Scientist: The target is eukaryotic 60S ribosomal protein L38: MNSDPDLYLLKRRPNNCDSSPVATRKTQVTMPKQIHEIKDFLLTARRKDARSVKIKRSRDVVKFKVRCSKYLYTLCVFDPEKADKLKQSLPPGLSVQDL

The starting minibinder is: PSRLEYYLLNGGTRDQILYAALDELDDLMIDMEMEMEAMRDQIMEDLENSLEAAIQAIEDYIEFVREYLTVRSIFRRLKRLQ

Backbone model:
């Protein structure tokens, strides 16, 4: 184990809120991750920790958003036909909501 | 650049700017809703494991919900202009 600040945070669990806010939960909110290829999104959606997928359709882009345990991942699909095929290819046990 | 940034830099119409702002807020609301769902799942897991962990997770969820409601209020006010 290194002796860097990461190790310090793991060894010390501050039970006060004054100097060590829960930055990890804020990091999850402020840093969603973007996926650039359809195959990578399918691999992400097939992960055991994938919880749900939401599909947002806009004028010129369809966004697929998958929530895993740690991060939210977003794929942009610009071809509506490819988007429909991708929706059909999602794992059957996964909660999918077309918004 | 985002569509909102593009219109702001290149002199987009009021309608273009309003649409782009609403679209970005809608994306943010969706992302926050998915995070809230994950936080509720974490609360249920923590209840199985430890009352202390569950209480902390509930407090975190409540604070996040307050942030979401602020975003939603802004979205609703802008939507009235569309």

All structures and binding changes here are computed predictions, not measurements.

Would the D26→E mutant be expected to bind less well than the starting design?

Colleague: No, it is predicted to bind better, and it becomes the parent. On binder helix 2, the longer glutamate still rests against target K56 but gives up aspartate's salt bridge. As the binder shifts, its D27 pairs with target K65 and its E67 meets target K26, so the benefit may be indirect.

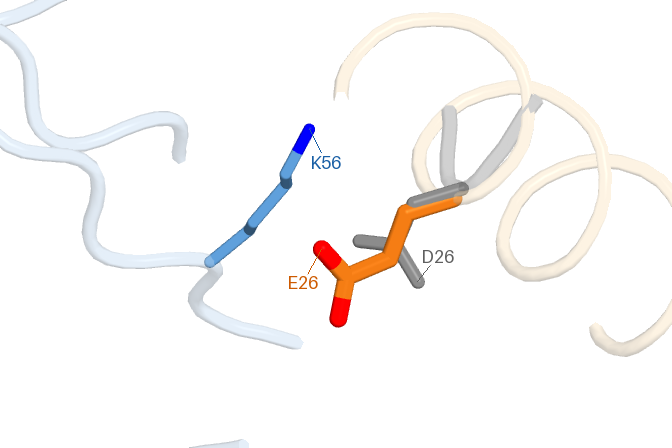
D26→E beside target K56, with the old binder overlaid on the new pose; the old side chain is gray, the new one orange and target residues blue. In every panel, a dashed line is a polar contact in that particular model; some don't hold up in repeat predictions, and the text doesn't count them.

Scientist: Would L28→F bind more weakly than this parent, or more strongly?

Colleague: Probably neither; the predictions are roughly equal. Leucine on helix 2 only grazes target V29. The pose moves, but the larger ring merely brushes V29 and T30, apparently burying little extra surface. L28 stays.

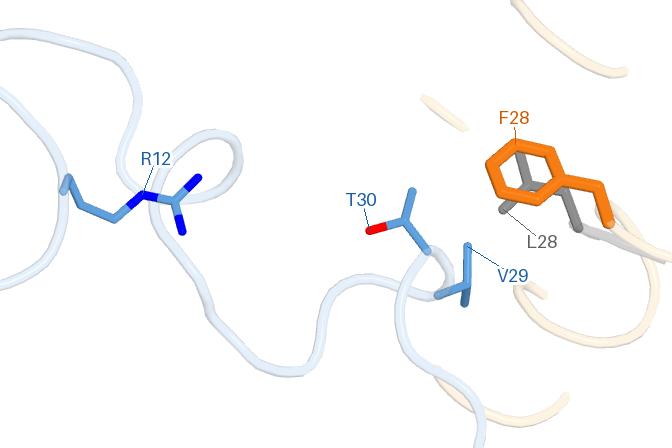
L28→F with target R12, V29 and T30.

Scientist: Does M34→A weaken the interaction?

Colleague: No, the modelled interaction is essentially unaffected. Methionine on helix 2 lies against target K54, K65, V66, R67 and L72. Alanine reaches only K54, and in the shifted pose binder D41 stops resting on target R51. These losses don't explain the unchanged result. The parent keeps M34.

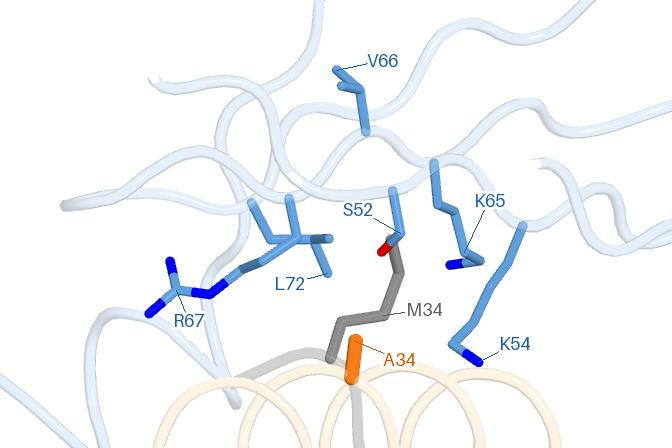
M34→A with target K54, K65, V66, R67 and L72.

Scientist: Does Q56→E make the binder less effective?

Colleague: No, it is predicted to be far more effective, making D26→E/Q56→E the parent. Neither side chain at this helix 3 position has a lasting target contact. The binder moves, losing the bridge from its D27 to target K65 and the contact of its E67 with target K26. The contacts don't explain the gain, though added negative charge may suit a site rich in lysine and arginine.

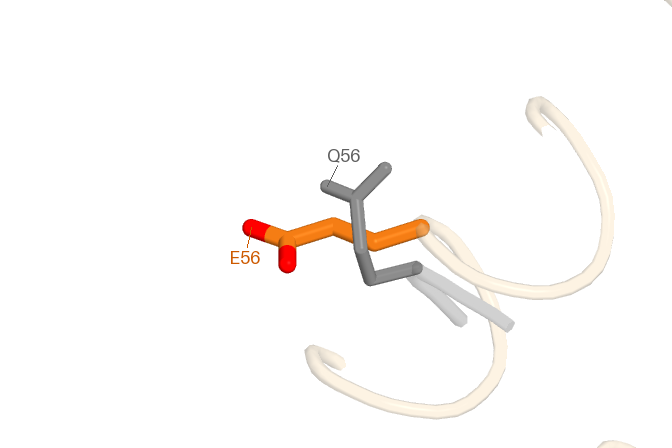
Q56→E, with no target residue near enough to draw.

Scientist: Weaker or stronger: the binder with A38→M?

Colleague: Much weaker, by prediction. Alanine on helix 2 sits against target R67. Methionine also reaches R51 and S69, while binder M34 picks up target V53 as the pose changes. More contact need not mean a better fit: the bulk may push the helix out of a favorable position.

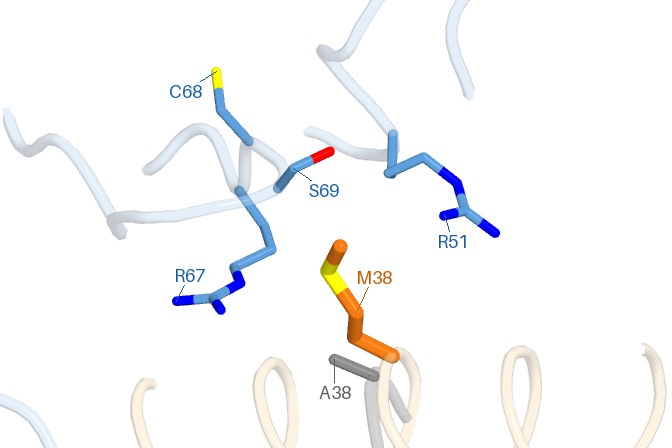
A38→M with target R51, R67, C68 and S69.

Scientist: I only have budget for mutants that improve binding. Does D31→L qualify?

Colleague: It doesn't; predicted binding drops sharply. Aspartate on helix 2 forms a salt bridge with target K65 and touches L72. Leucine touches L72 and V29 but cannot pair with lysine. The repositioned binder gains salt bridges through D23 and D27, yet loses other contacts, including D23's hydrogen bond to target S58. Nonpolar contact seems a poor replacement for this charge.

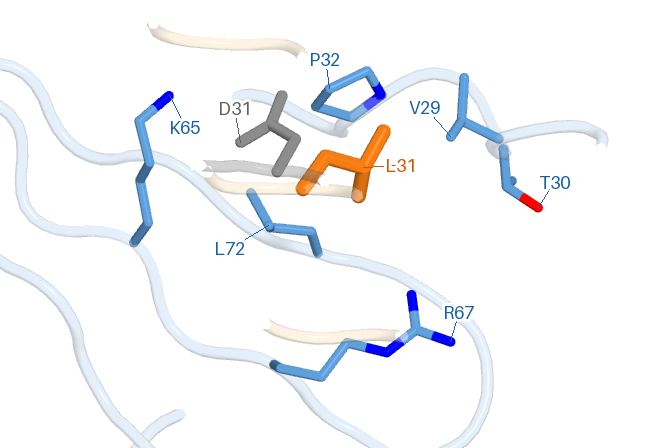
D31→L with target V29, K65 and L72.

Scientist: Would the binder's D60→E mutant bind less well than the parent?

Colleague: No, it is expected to bind about as well. Aspartate on helix 3 pairs with target K26, whereas glutamate finds no stable partner. The pose shifts, and among other changes binder Y19 leaves target R59 while binder E67 meets K26. The original bridge looks dispensable, but the parent is unchanged.

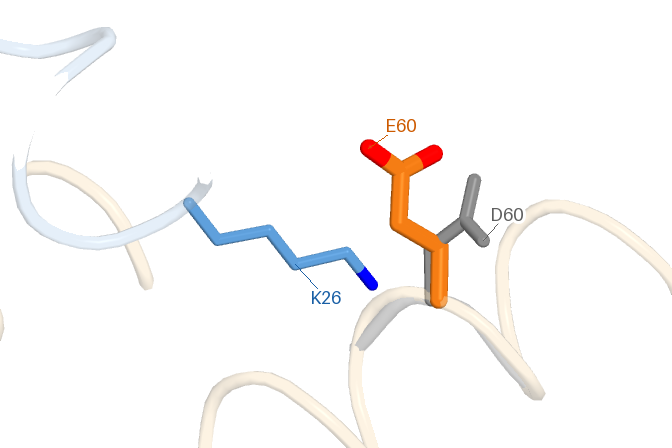
Binder D60→E near target K26, with the old binder overlaid on the new pose.

Scientist: Would E37→D bind more weakly or more strongly?

Colleague: Much more weakly, the prediction says. Glutamate on helix 2 makes a salt bridge with target K54, which aspartate hardly reaches in the altered pose. The charge is the same but the side chain is one methylene shorter, so reach probably matters here.

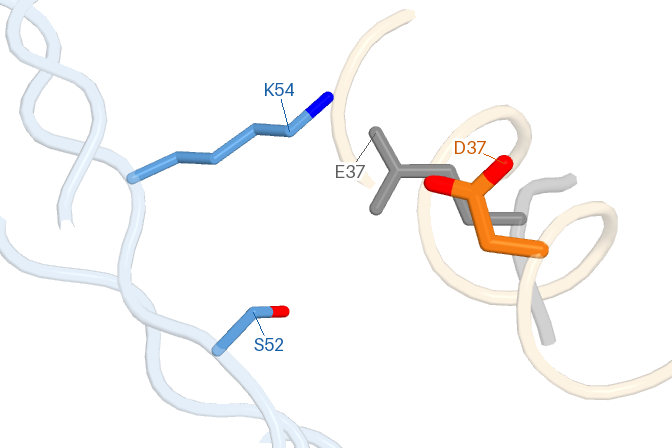
E37→D with target S52 and K54.

Scientist: Does M34→R weaken the interaction with the target?

Colleague: Yes, it greatly weakens the predicted interaction. The parent's methionine nestles among target K54, K65, R67 and L72. The mutant cannot be placed reliably, so its contacts are unknown. A plausible reason for the loss is that arginine brings a positive charge among already positive neighbors.

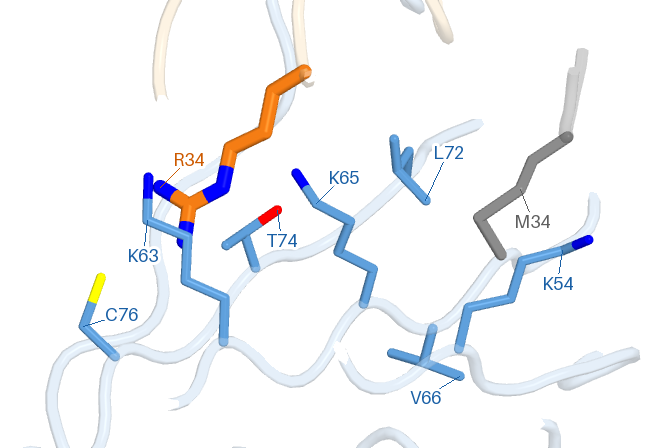
M34→R overlaid on the parent's pose, with target K54, K63, K65 and L72.

Scientist: Does D27→Q leave the binder less effective?

Colleague: Yes, far less effective in the prediction. Aspartate on helix 2 lies against target K56 and K63 and forms salt bridges with them. Glutamine can hydrogen bond but is neutral, so the missing charge is a likely cause. The mutant's pose is too uncertain to confirm that.

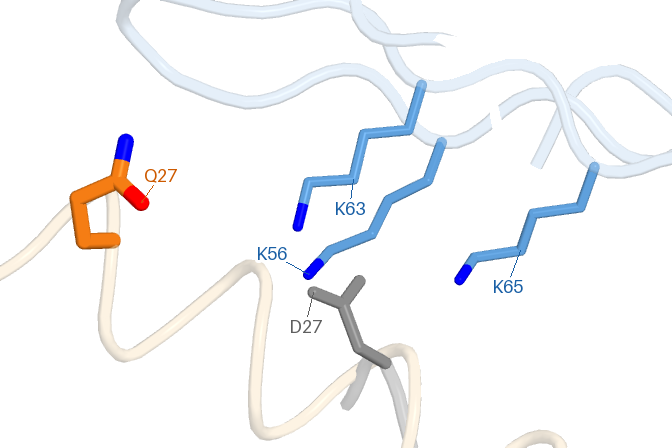
D27→Q overlaid on the parent's pose, with target K56, K63 and K65.

Scientist: Weaker or stronger with E67→D?

Colleague: Neither, as modelled. In this parent, the helix 3 glutamate has no persistent target contact, and aspartate makes none after the binder shifts. Shortening an acid seems to cost little when it has no partner to reach.

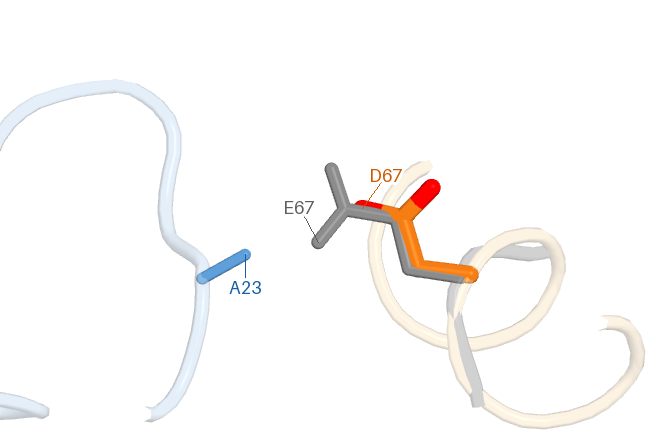
E67→D near target A23, with the old binder overlaid on the new pose.

Scientist: Does E67→L earn a place in a budget reserved for better binders?

Colleague: It doesn't; computed binding is flat. Leucine, like glutamate, stays unengaged, and the adjusted pose separates binder E35 from target V29. Removing this charge has little effect, which suggests that overall negative charge is not the whole story.

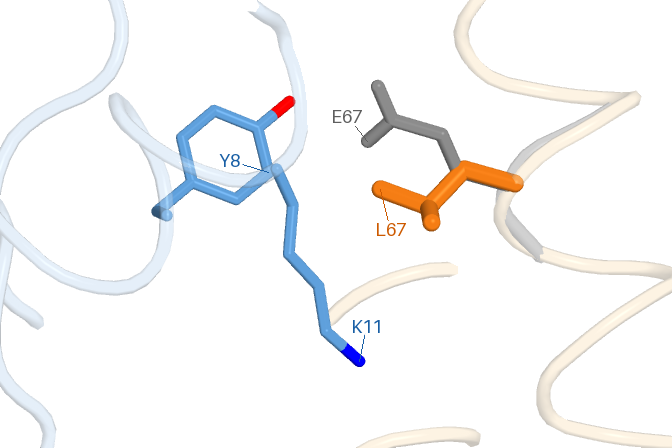
E67→L with target Y8 and K11, the old binder overlaid on the new pose.

Scientist: Would D31→Y bind less well than the parent?

Colleague: Yes, it is predicted to bind less well. Tyrosine keeps the contact with target L72 but forfeits the K65 salt bridge. As with leucine, the binder moves, its D23 and D27 gain bridges to target K63 and K65 respectively, and the hydrogen bond to target S58 goes. Both substitutions point to a need for the acid, though tyrosine costs less.

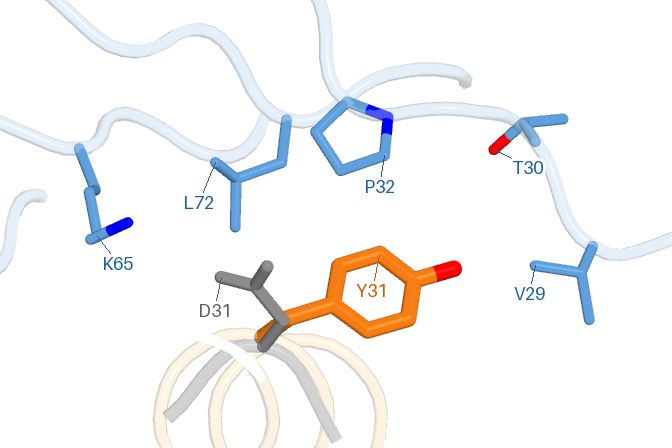
D31→Y with target V29, P32, K65 and L72.

Scientist: Would E35→M make binding weaker or stronger?

Colleague: Probably neither; the two are modelled as roughly equal. Glutamate on helix 2 touches target V29 and pairs with R67, while methionine settles against T30. In the new pose, binder E37 and D41 pair with R67, and D41 gives up its bridge to target R51. Neighboring acids may therefore cover the loss. E35 stays.

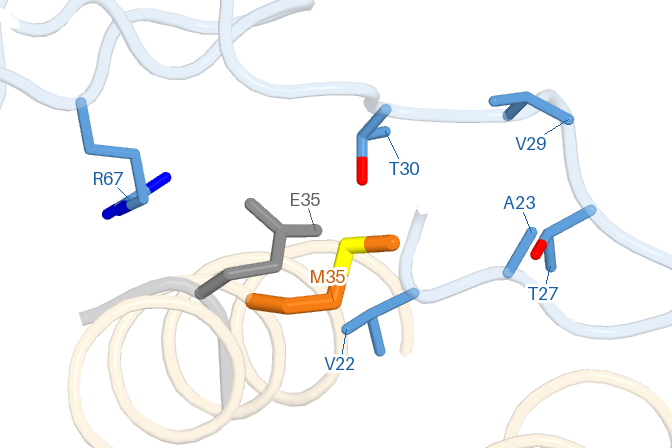
E35→M with target V29, T30 and R67.

Scientist: Does the binder substitution D60→M weaken the interaction?

Colleague: No, predicted binding is essentially unaffected. The salt bridge to target K26 disappears, and methionine only skims K26 and T27 as the pose adjusts. Together with the glutamate mutant, this suggests that the helix 3 bridge contributes little.

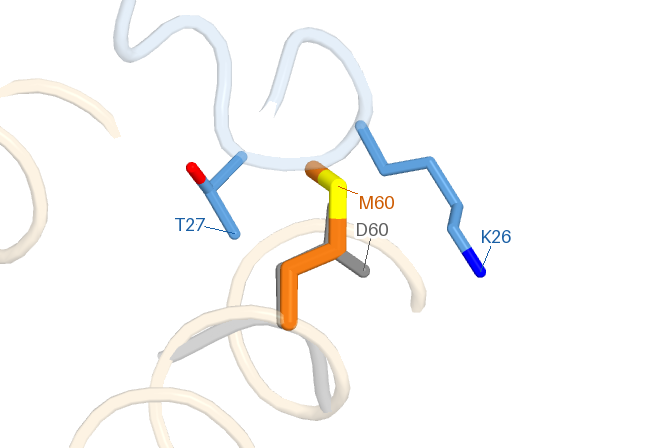
Binder D60→M with target K26 and T27, the old binder overlaid on the new pose.

Scientist: Does M34→A make the binder less effective now that the parent carries Q56→E?

Colleague: Yes, it is expected to be far less effective. Alanine keeps target K54 but loses K65, R67 and L72. Binder D27 shifts too, gaining a bridge to K65 and no longer lying against target K63. This substitution is neutral without Q56→E, so tolerance depends on the parent. Perhaps the present pose relies more on methionine, though similar contacts are lost in both cases.

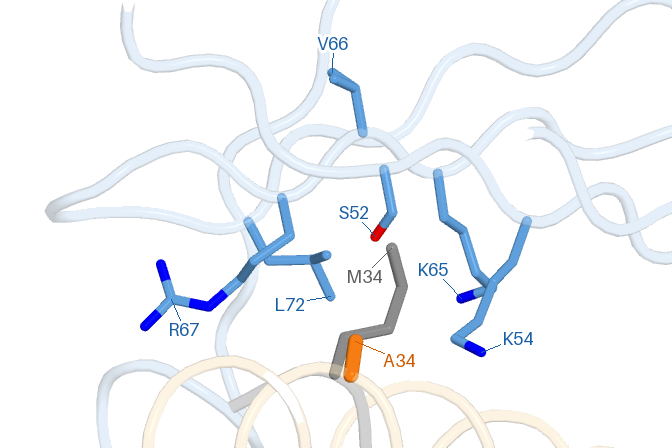
M34→A with target S52, K54, K65, R67 and L72.

Scientist: Weaker or stronger: the Y19→W mutant?

Colleague: Much weaker, as computed. Tyrosine and tryptophan at this helix 2 position both lie against target R59, so the contacts offer no explanation. Aromatic rings generally suit arginine's flat charged group, but the larger indole may fit poorly, or tyrosine's hydroxyl may matter.

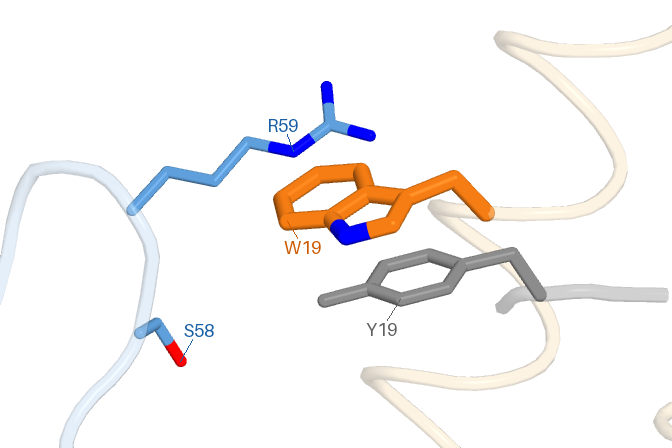
Y19→W with target S58 and R59.

Scientist: If I can pay only for improved binding, does R3→K qualify?

Colleague: It doesn't; predicted binding falls steeply. Arginine on helix 1 forms a salt bridge with the target's D60, and the lysine mutant has no dependable pose. Lysine keeps the charge, so arginine's longer reach or broader hydrogen bonding may be what counts.

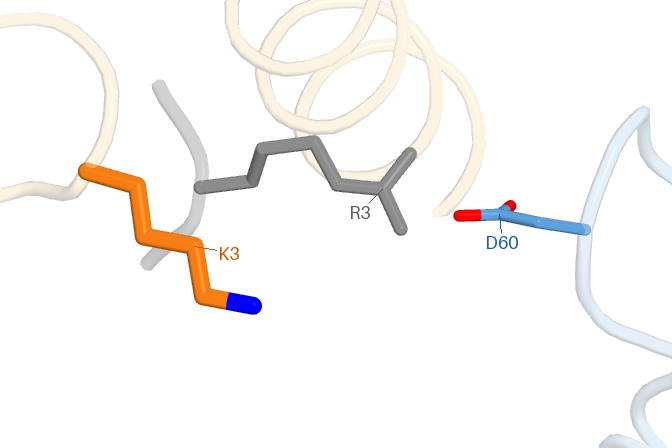
R3→K overlaid on the parent's pose, with target D60.

Scientist: Which design comes out best overall?

Colleague: D26→E/Q56→E, which has a confidently modelled interface and is predicted to bind far better than the start. Its sequence is: PSRLEYYLLNGGTRDQILYAALDELEDLMIDMEMEMEAMRDQIMEDLENSLEAAIEAIEDYIEFVREYLTVRSIFRRLKRLQ

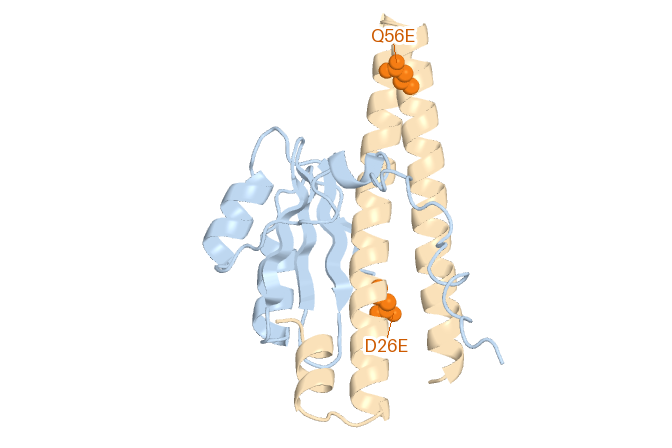
The final complex, with the target pale blue, the binder pale orange and the D26→E/Q56→E side chains as orange spheres.

Scientist: What does this target want from a binder?

Colleague: The predictions favor an acidic helix 2 laid across the target's basic strands. Binder D27 pairs with target K56 and K63, D31 with K65, and E37 with K54, where glutamate's length appears necessary. Binder D23, I30 and D41 also contact the target, but no mutant tests them.

Among the acids, the favored binder has nonpolar M34 resting on target L72 and the surrounding basic side chains, and small A38 against target R67. It keeps Y19 against target R59 and R3 paired with target D60. Glutamate is preferred at binder positions 26 and 56, the latter without steady contact, while positions 28, 35, 60 and 67 tolerate the substitutions tried.

The predictions argue against neutralizing binder D27 or D31, shortening E37, enlarging A38, or making M34 positive or, alongside E56, small. Even the conservative R3→K and Y19→W are expected to cost a great deal of binding.